Designing a minibinder against RsfS

The surface in question on RsfS, the bacterial ribosomal silencing factor, is a stretch of beta sheet bordered by loops and a helical segment. Its hydrophobic and aromatic side chains lie among acidic ones.

The target sequence: MNNLDIAKAIGKAAQDKKASRLVIQDLRNRSDICDYQVVCSASSDRQTQAICSSIEEYLKKNLQVRPIAIEGKQTGHWILIDYGSVIVHVFLEEIRDYYALEDLWSDADLVHLED

The starting design, a helical minibinder of 94 residues: HIEERAEELLERIEEVREEYTGKFRALKEASEDEEDKEVIDTLIGFFDRKMDYLSDEIEEDPDEVDKVEDKLRVLEALAEEYVEEMEEKVEKER

Here is the predicted structure of the unmutated complex.
Amino acid sequence: MNNLDIAKAIGKAAQDKKASRLVIQDLRNRSDICDYQVVCSASSDRQTQAICSSIEEYLKKNLQVRPIAIEGKQTGHWILIDYGSVIVHVFLEEIRDYYALEDLWSDADLVHLED
Amino acid sequence: HIEERAEELLERIEEVREEYTGKFRALKEASEDEEDKEVIDTLIGFFDRKMDYLSDEIEEDPDEVDKVEDKLRVLEALAEEYVEEMEEKVEKER
């Protein structure tokens, strides 16, 4: 099981909760801090929290993988889930747009999930 | 000299941690926007835990000094970009 499989599983779990603007970025040639970054959005804090829980449950059940840390889940405005070599961002939509945080790695390669 | 480089890298990790978490905390205190404060708290948590991870990595295997040093440089550059971004947001909201 590799980090790409983990990133794709995260993407699937997020899609199950109707995450919007889901992006998986391959950072192996750009960054030494992680291999992949998954970024997605939701329209409410309840939805961001549901997406986070879906990711946690899916990875625990199907891959026996747990996060090292979760930041921001209590408010649901920006949830950062640290899986070590895979970093997950679940944003409230307006937070993502206002802070434009994923643009800091704008040259990353994209990984496509099933259309 | 691997052990000497590892010890120097541990010191550098702590310097970077203190510099950037200090900058983020100052920005949080200057901010009047609760959303800015929450974003800054997430940044502090992320970078603080990454510094812990790097320290653990080099303590467990000093032979990884080049790899950990490269990771630190990337995190330092990222932290600087986040500080600049948040400085702009906090200034605009005054």

Every structure and every effect on binding described here was computed, not measured. Each trial mutated the best design so far, called the parent. Mutated residues are always the binder's, and their contact partners the target's.

Trial 1 made F46R in helix 2, where Phe46 had no assignable contacts because the starting design could not be docked reliably. Predicted binding was reduced. The variant's placement was also uncertain, leaving no structural explanation.

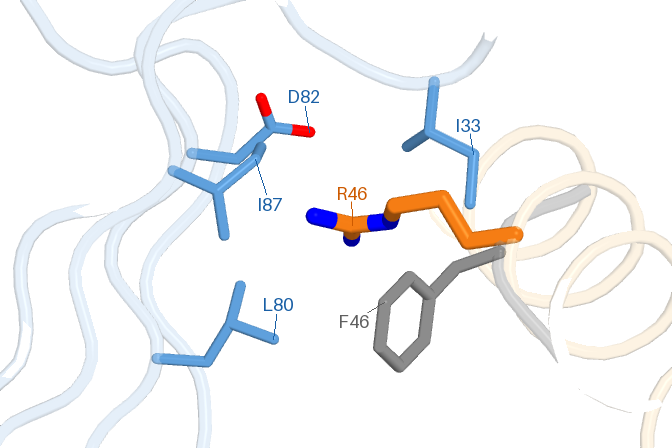
F46R near target Leu80 and Asp82, with the old side chain gray, the new one orange and target residues blue. The close-ups each come from a single predicted structure, whose polar contacts are dashed; the text goes by what most predictions agree on, which may be fewer bonds.

Trial 2 paired E35M in helix 2 with E81A in helix 3, replacing two glutamates with no defined partners. Predicted binding was greatly improved, and this became the parent. The binder now docked convincingly, with Met35 against target His77, Ile95 and Tyr99, and Ala81 grazing Leu104. Removing charges beside hydrophobic surface probably helped, though neither mutation was tested alone.

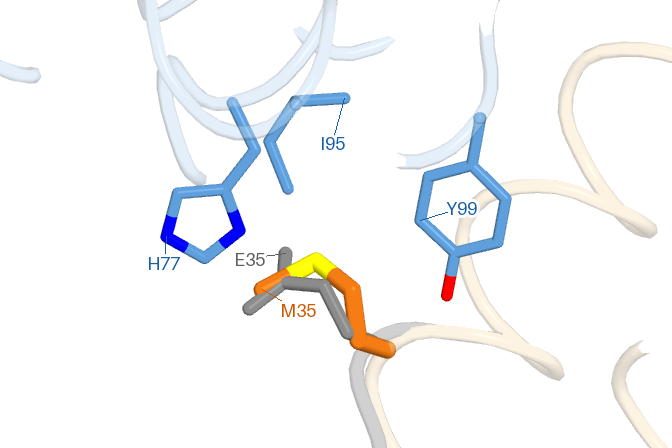
E35M with target His77, Ile95 and Tyr99.

Trial 3 combined K50E in helix 2 with M86L and K89M in helix 3. Lys50 and Lys89 had hydrogen-bonded to the target backbone at Ile33 and Tyr98 respectively, while Met86 and Lys89 lay against Tyr99. The variant was expected to be a far weaker binder. It had no dependable placement, possibly because both hydrogen-bond donors were gone.

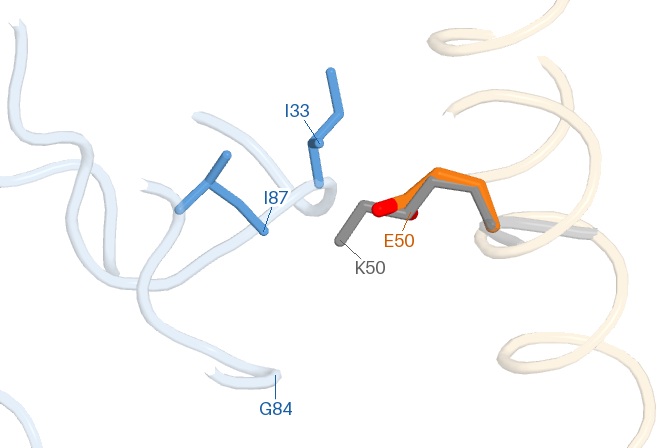
K50E with target Ile33, Gly84 and Ile87.

Trial 4 tested M86L alone, where methionine rested on target Tyr99. It was computed to be unfavorable. Leucine kept that contact, but binder Arg49 lost its salt bridge to target Asp82, suggesting that the branched side chain altered how the binder sat.

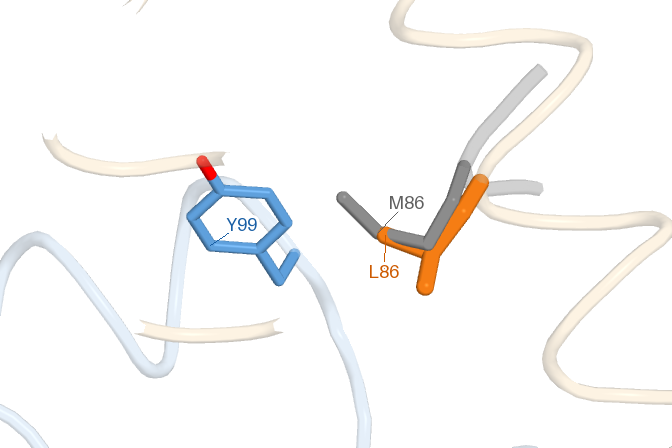
M86L beside target Tyr99.

Trial 5 made V39L and R49V in helix 2. Val39 had touched target Trp78 and Tyr99, and Arg49 had formed salt bridges with Glu71 and Asp82. The pair was predicted to weaken binding. Leu39 additionally reached Ile95, Val49 touched only Ala69, and binder Asp36 lost a backbone hydrogen bond to Tyr99. Crowding and lost charge pairing may both have contributed.

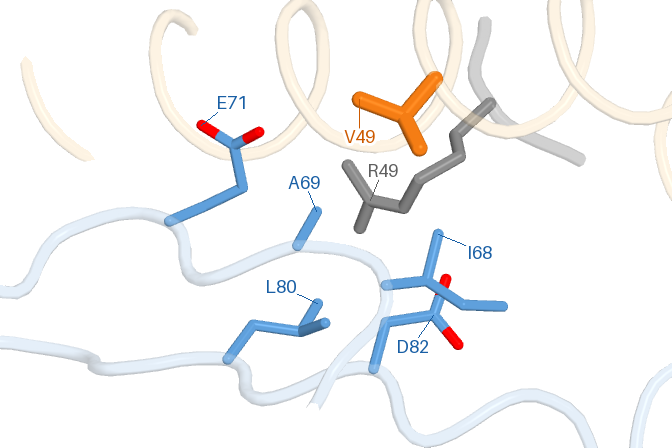
R49V with target Ala69, Glu71 and Asp82.

Trial 6 introduced M35F and V39T, where Met35 met target His77, Ile95 and Tyr99, and Val39 met Trp78 and Tyr99. Predicted binding was sharply reduced, and no reliable complex emerged. A rigid ring at 35 or a hydroxyl at 39 may have suited this aromatic patch poorly.

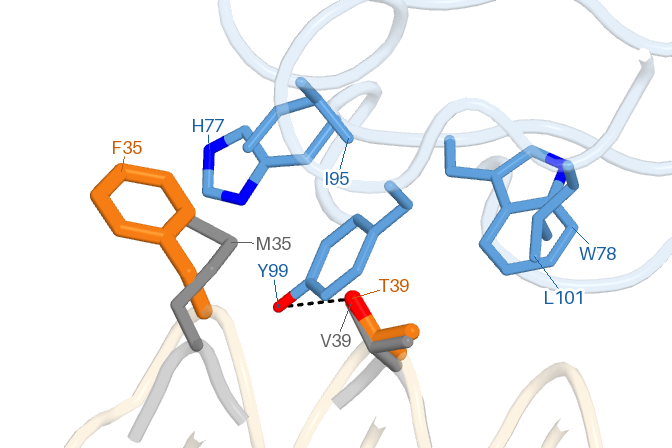
M35F and V39T with target His77, Trp78, Ile95 and Tyr99.

Trial 7 isolated V39L, enlarging the valine that lay against target Trp78 and Tyr99. The variant was predicted to bind far more weakly and could not be placed with confidence. Space beside these rings was probably limited, although the contacts did not explain why leucine fared less badly alongside R49V.

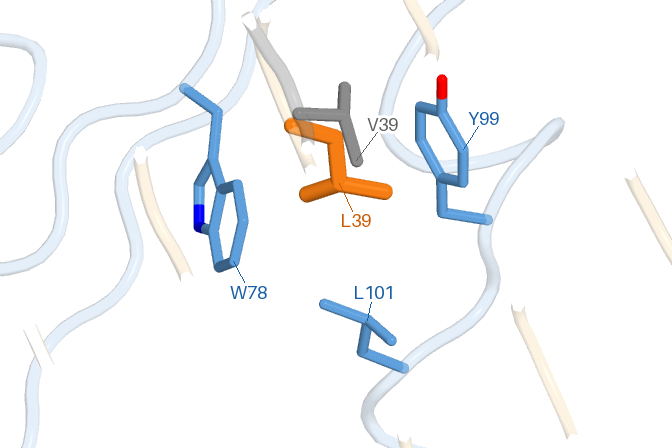
V39L with target Trp78, Tyr99 and Leu101.

Trial 8 joined T42I in helix 2 to K71Q in helix 3. Thr42 had contacted target Trp78 and Leu80, and Lys71 had touched Asp32. Predicted binding was essentially unchanged, so the parent stayed. Ile42 added Glu71 to its neighbors and Gln71 hydrogen-bonded to the Asp32 backbone, without evident net benefit.

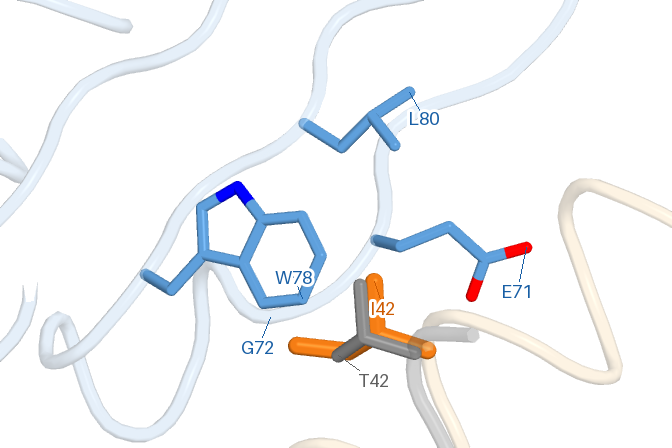
T42I with target Glu71, Trp78 and Leu80.

Trial 9 made G45Y and K50E in helix 2, where Gly45 brushed target Glu71 and Lys50 bonded to the Ile33 backbone. The combination was computed to be unfavorable. Tyr45 lay across Ala69, Glu71 and Leu80 and hydrogen-bonded to Asp82, while Glu50 found no lasting partner. The binder shifted, and its Met35 and Asp36 lost contacts with target Tyr99, which may have outweighed the gains.

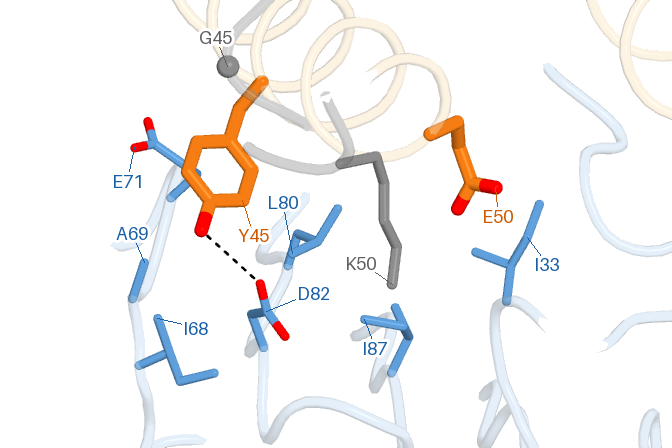
G45Y and K50E with target Ile33, Glu71, Leu80 and Asp82.

Trial 10 tried F46N, replacing a ring that rested on target Leu80. The variant was expected to be a stronger binder and became the parent. Asn46 also touched Leu80, so the contacts offered no clear reason. A smaller, polar residue may have suited the acidic surroundings.

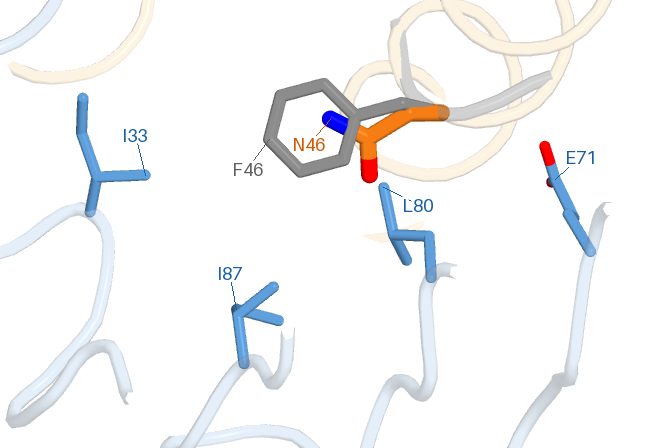
F46N with target Glu71, Leu80 and Ile87.

Trial 11 combined M35I and I58V in helix 2. Met35 had nestled against target His77, Ile95 and Tyr99, whereas Ile58 had no consistent contact. The pair was predicted to weaken binding greatly, and the docking became uncertain. Losing methionine's flexible reach seemed the likelier cause, though I58V could have affected the binder's fold.

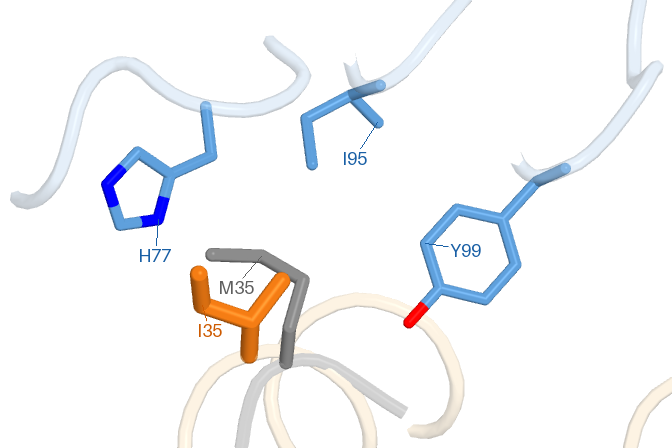
M35I with target His77, Ile95 and Tyr99.

Trial 12 made T42I alone, at the threonine touching target Trp78 and Leu80. Predicted binding was improved, and the mutation was kept. Ile42 held both contacts and added Glu71, plausibly covering the hydrophobic sheet better than a hydroxyl could. The neutral result in trial 8 might have reflected either K71Q or the Phe46 then present.

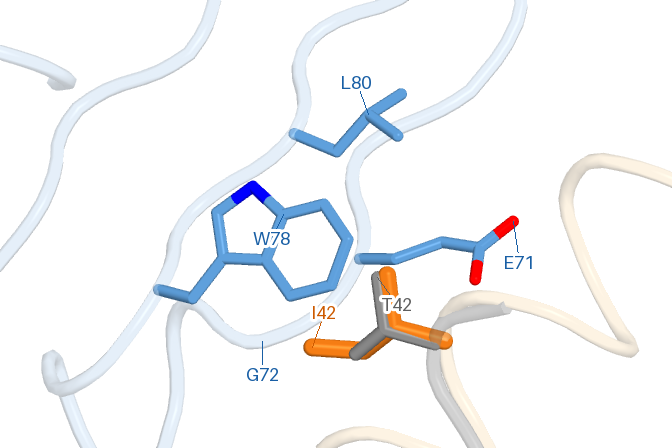
T42I with target Glu71, Gly72, Trp78 and Leu80.

Trial 13 paired N46R with V74S in helix 3. Asn46 had touched target Leu80, and Val74 had leaned on Ile33. The variant was predicted to bind much more weakly. Arg46 hydrogen-bonded to Gln37 and Ser74 to Asp32, but binder Tyr53 lost contact with Asp82. The new bonds perhaps failed to repay placing a charge against Leu80 and Ile87 and a hydroxyl against Ile33.

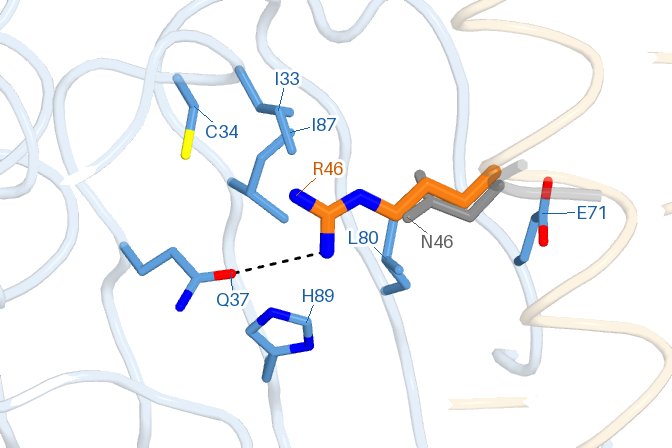
N46R with target Gln37, Leu80 and Ile87.

Trial 14 brought V39A together with L75A and E85L in helix 3. Val39 had contacted target Trp78 and Tyr99, Leu75 had met Ile33, and Glu85 had skimmed Tyr99 and Leu101. The set was computed to be favorable and was carried forward. Ala39 and Leu85 kept those neighbors, while Ala75 lost steady contact. Binder Met35 gained a backbone hydrogen bond to Tyr99 and Asn46 a hydrogen bond to Asp82, which lost its bonds to binder Arg49 and Tyr53. Smaller side chains may have let the helices settle differently, but no single mutation could be credited.

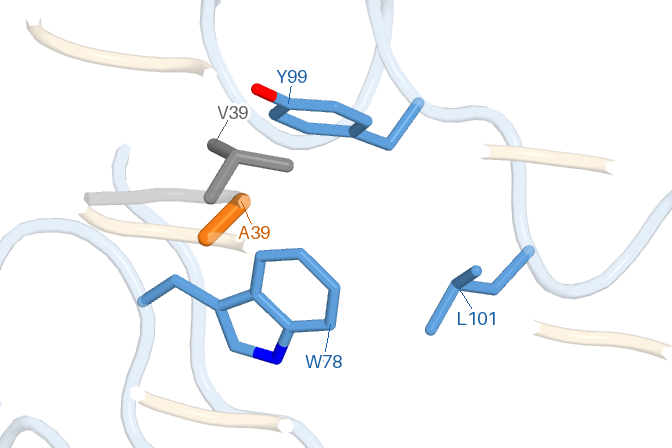
V39A with target Trp78, Tyr99 and Leu101.

Trial 15 made N46F, where asparagine touched target Leu80 and hydrogen-bonded to Asp82. Predicted binding was about the same, and Asn46 stayed. Phe46 lay against Leu80, Asp82 and Ile87, so added packing may have offset the lost bond. Asparagine's earlier advantage apparently depended on the rest of the design.

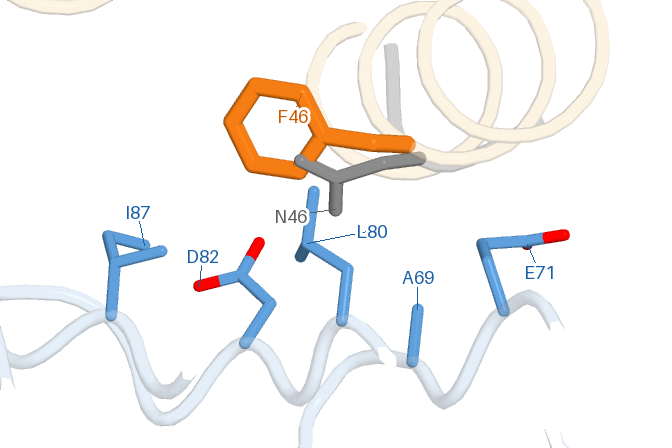
N46F with target Leu80, Asp82 and Ile87.

Trial 16 tested D70A in helix 3, at an aspartate with no persistent target contact. Predicted binding was effectively unchanged, and the parent was retained. Ala70 likewise had no partner, consistent with a position outside the interface.

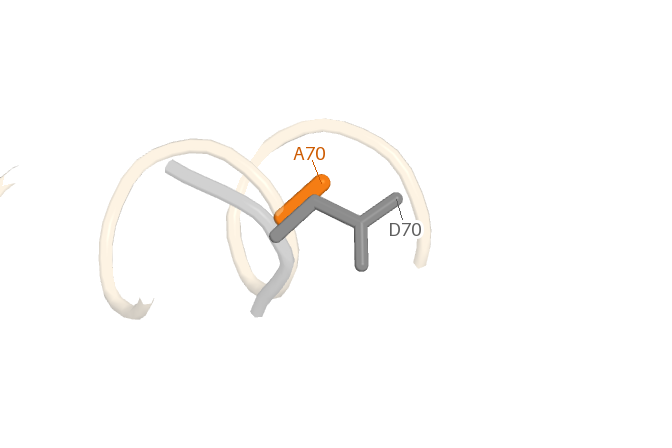
D70A, with no target residue near enough to draw.

The best design came from trial 14 and carried E35M, V39A, T42I, F46N, L75A, E81A and E85L. It had a confidently modelled interface and was expected to be a far stronger binder than the start.

Its sequence: HIEERAEELLERIEEVREEYTGKFRALKEASEDEMDKEAIDILIGNFDRKMDYLSDEIEEDPDEVDKVEDKLRVAEALAEAYVELMEEKVEKER

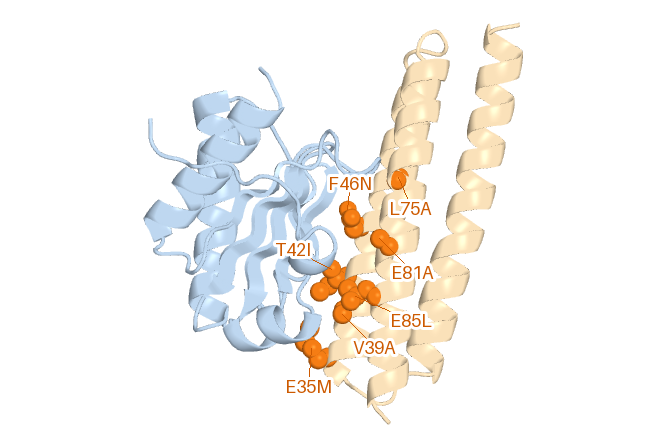
The final complex, with the target pale blue, the binder pale orange and the mutated side chains as orange spheres.

The predictions favored an interface carried mainly by binder helix 2: flexible methionine at 35 against target His77, Ile95 and Tyr99, a small nonpolar residue at 39 beside Trp78 and Tyr99, and isoleucine at 42 over Trp78 and Leu80. Asparagine at 46 suited target Leu80 and Asp82, though phenylalanine matched it in the final background. Binder Asp36 and Glu38 supplied hydrogen bonds, and Lys50 paired with target Asp82. From helix 3, Val74 covered target Ile33, Leu78 met Trp105, and Met86 and Lys89 lay against Tyr99.

The predictions disfavored leucine at binder positions 39 and 86 and arginine at 46. Combined mutations also argued, less directly, against phenylalanine or isoleucine at 35 and glutamate at 50. On this surface, side chains that fitted around the target's aromatic rings appeared to matter more than simply adding contacts.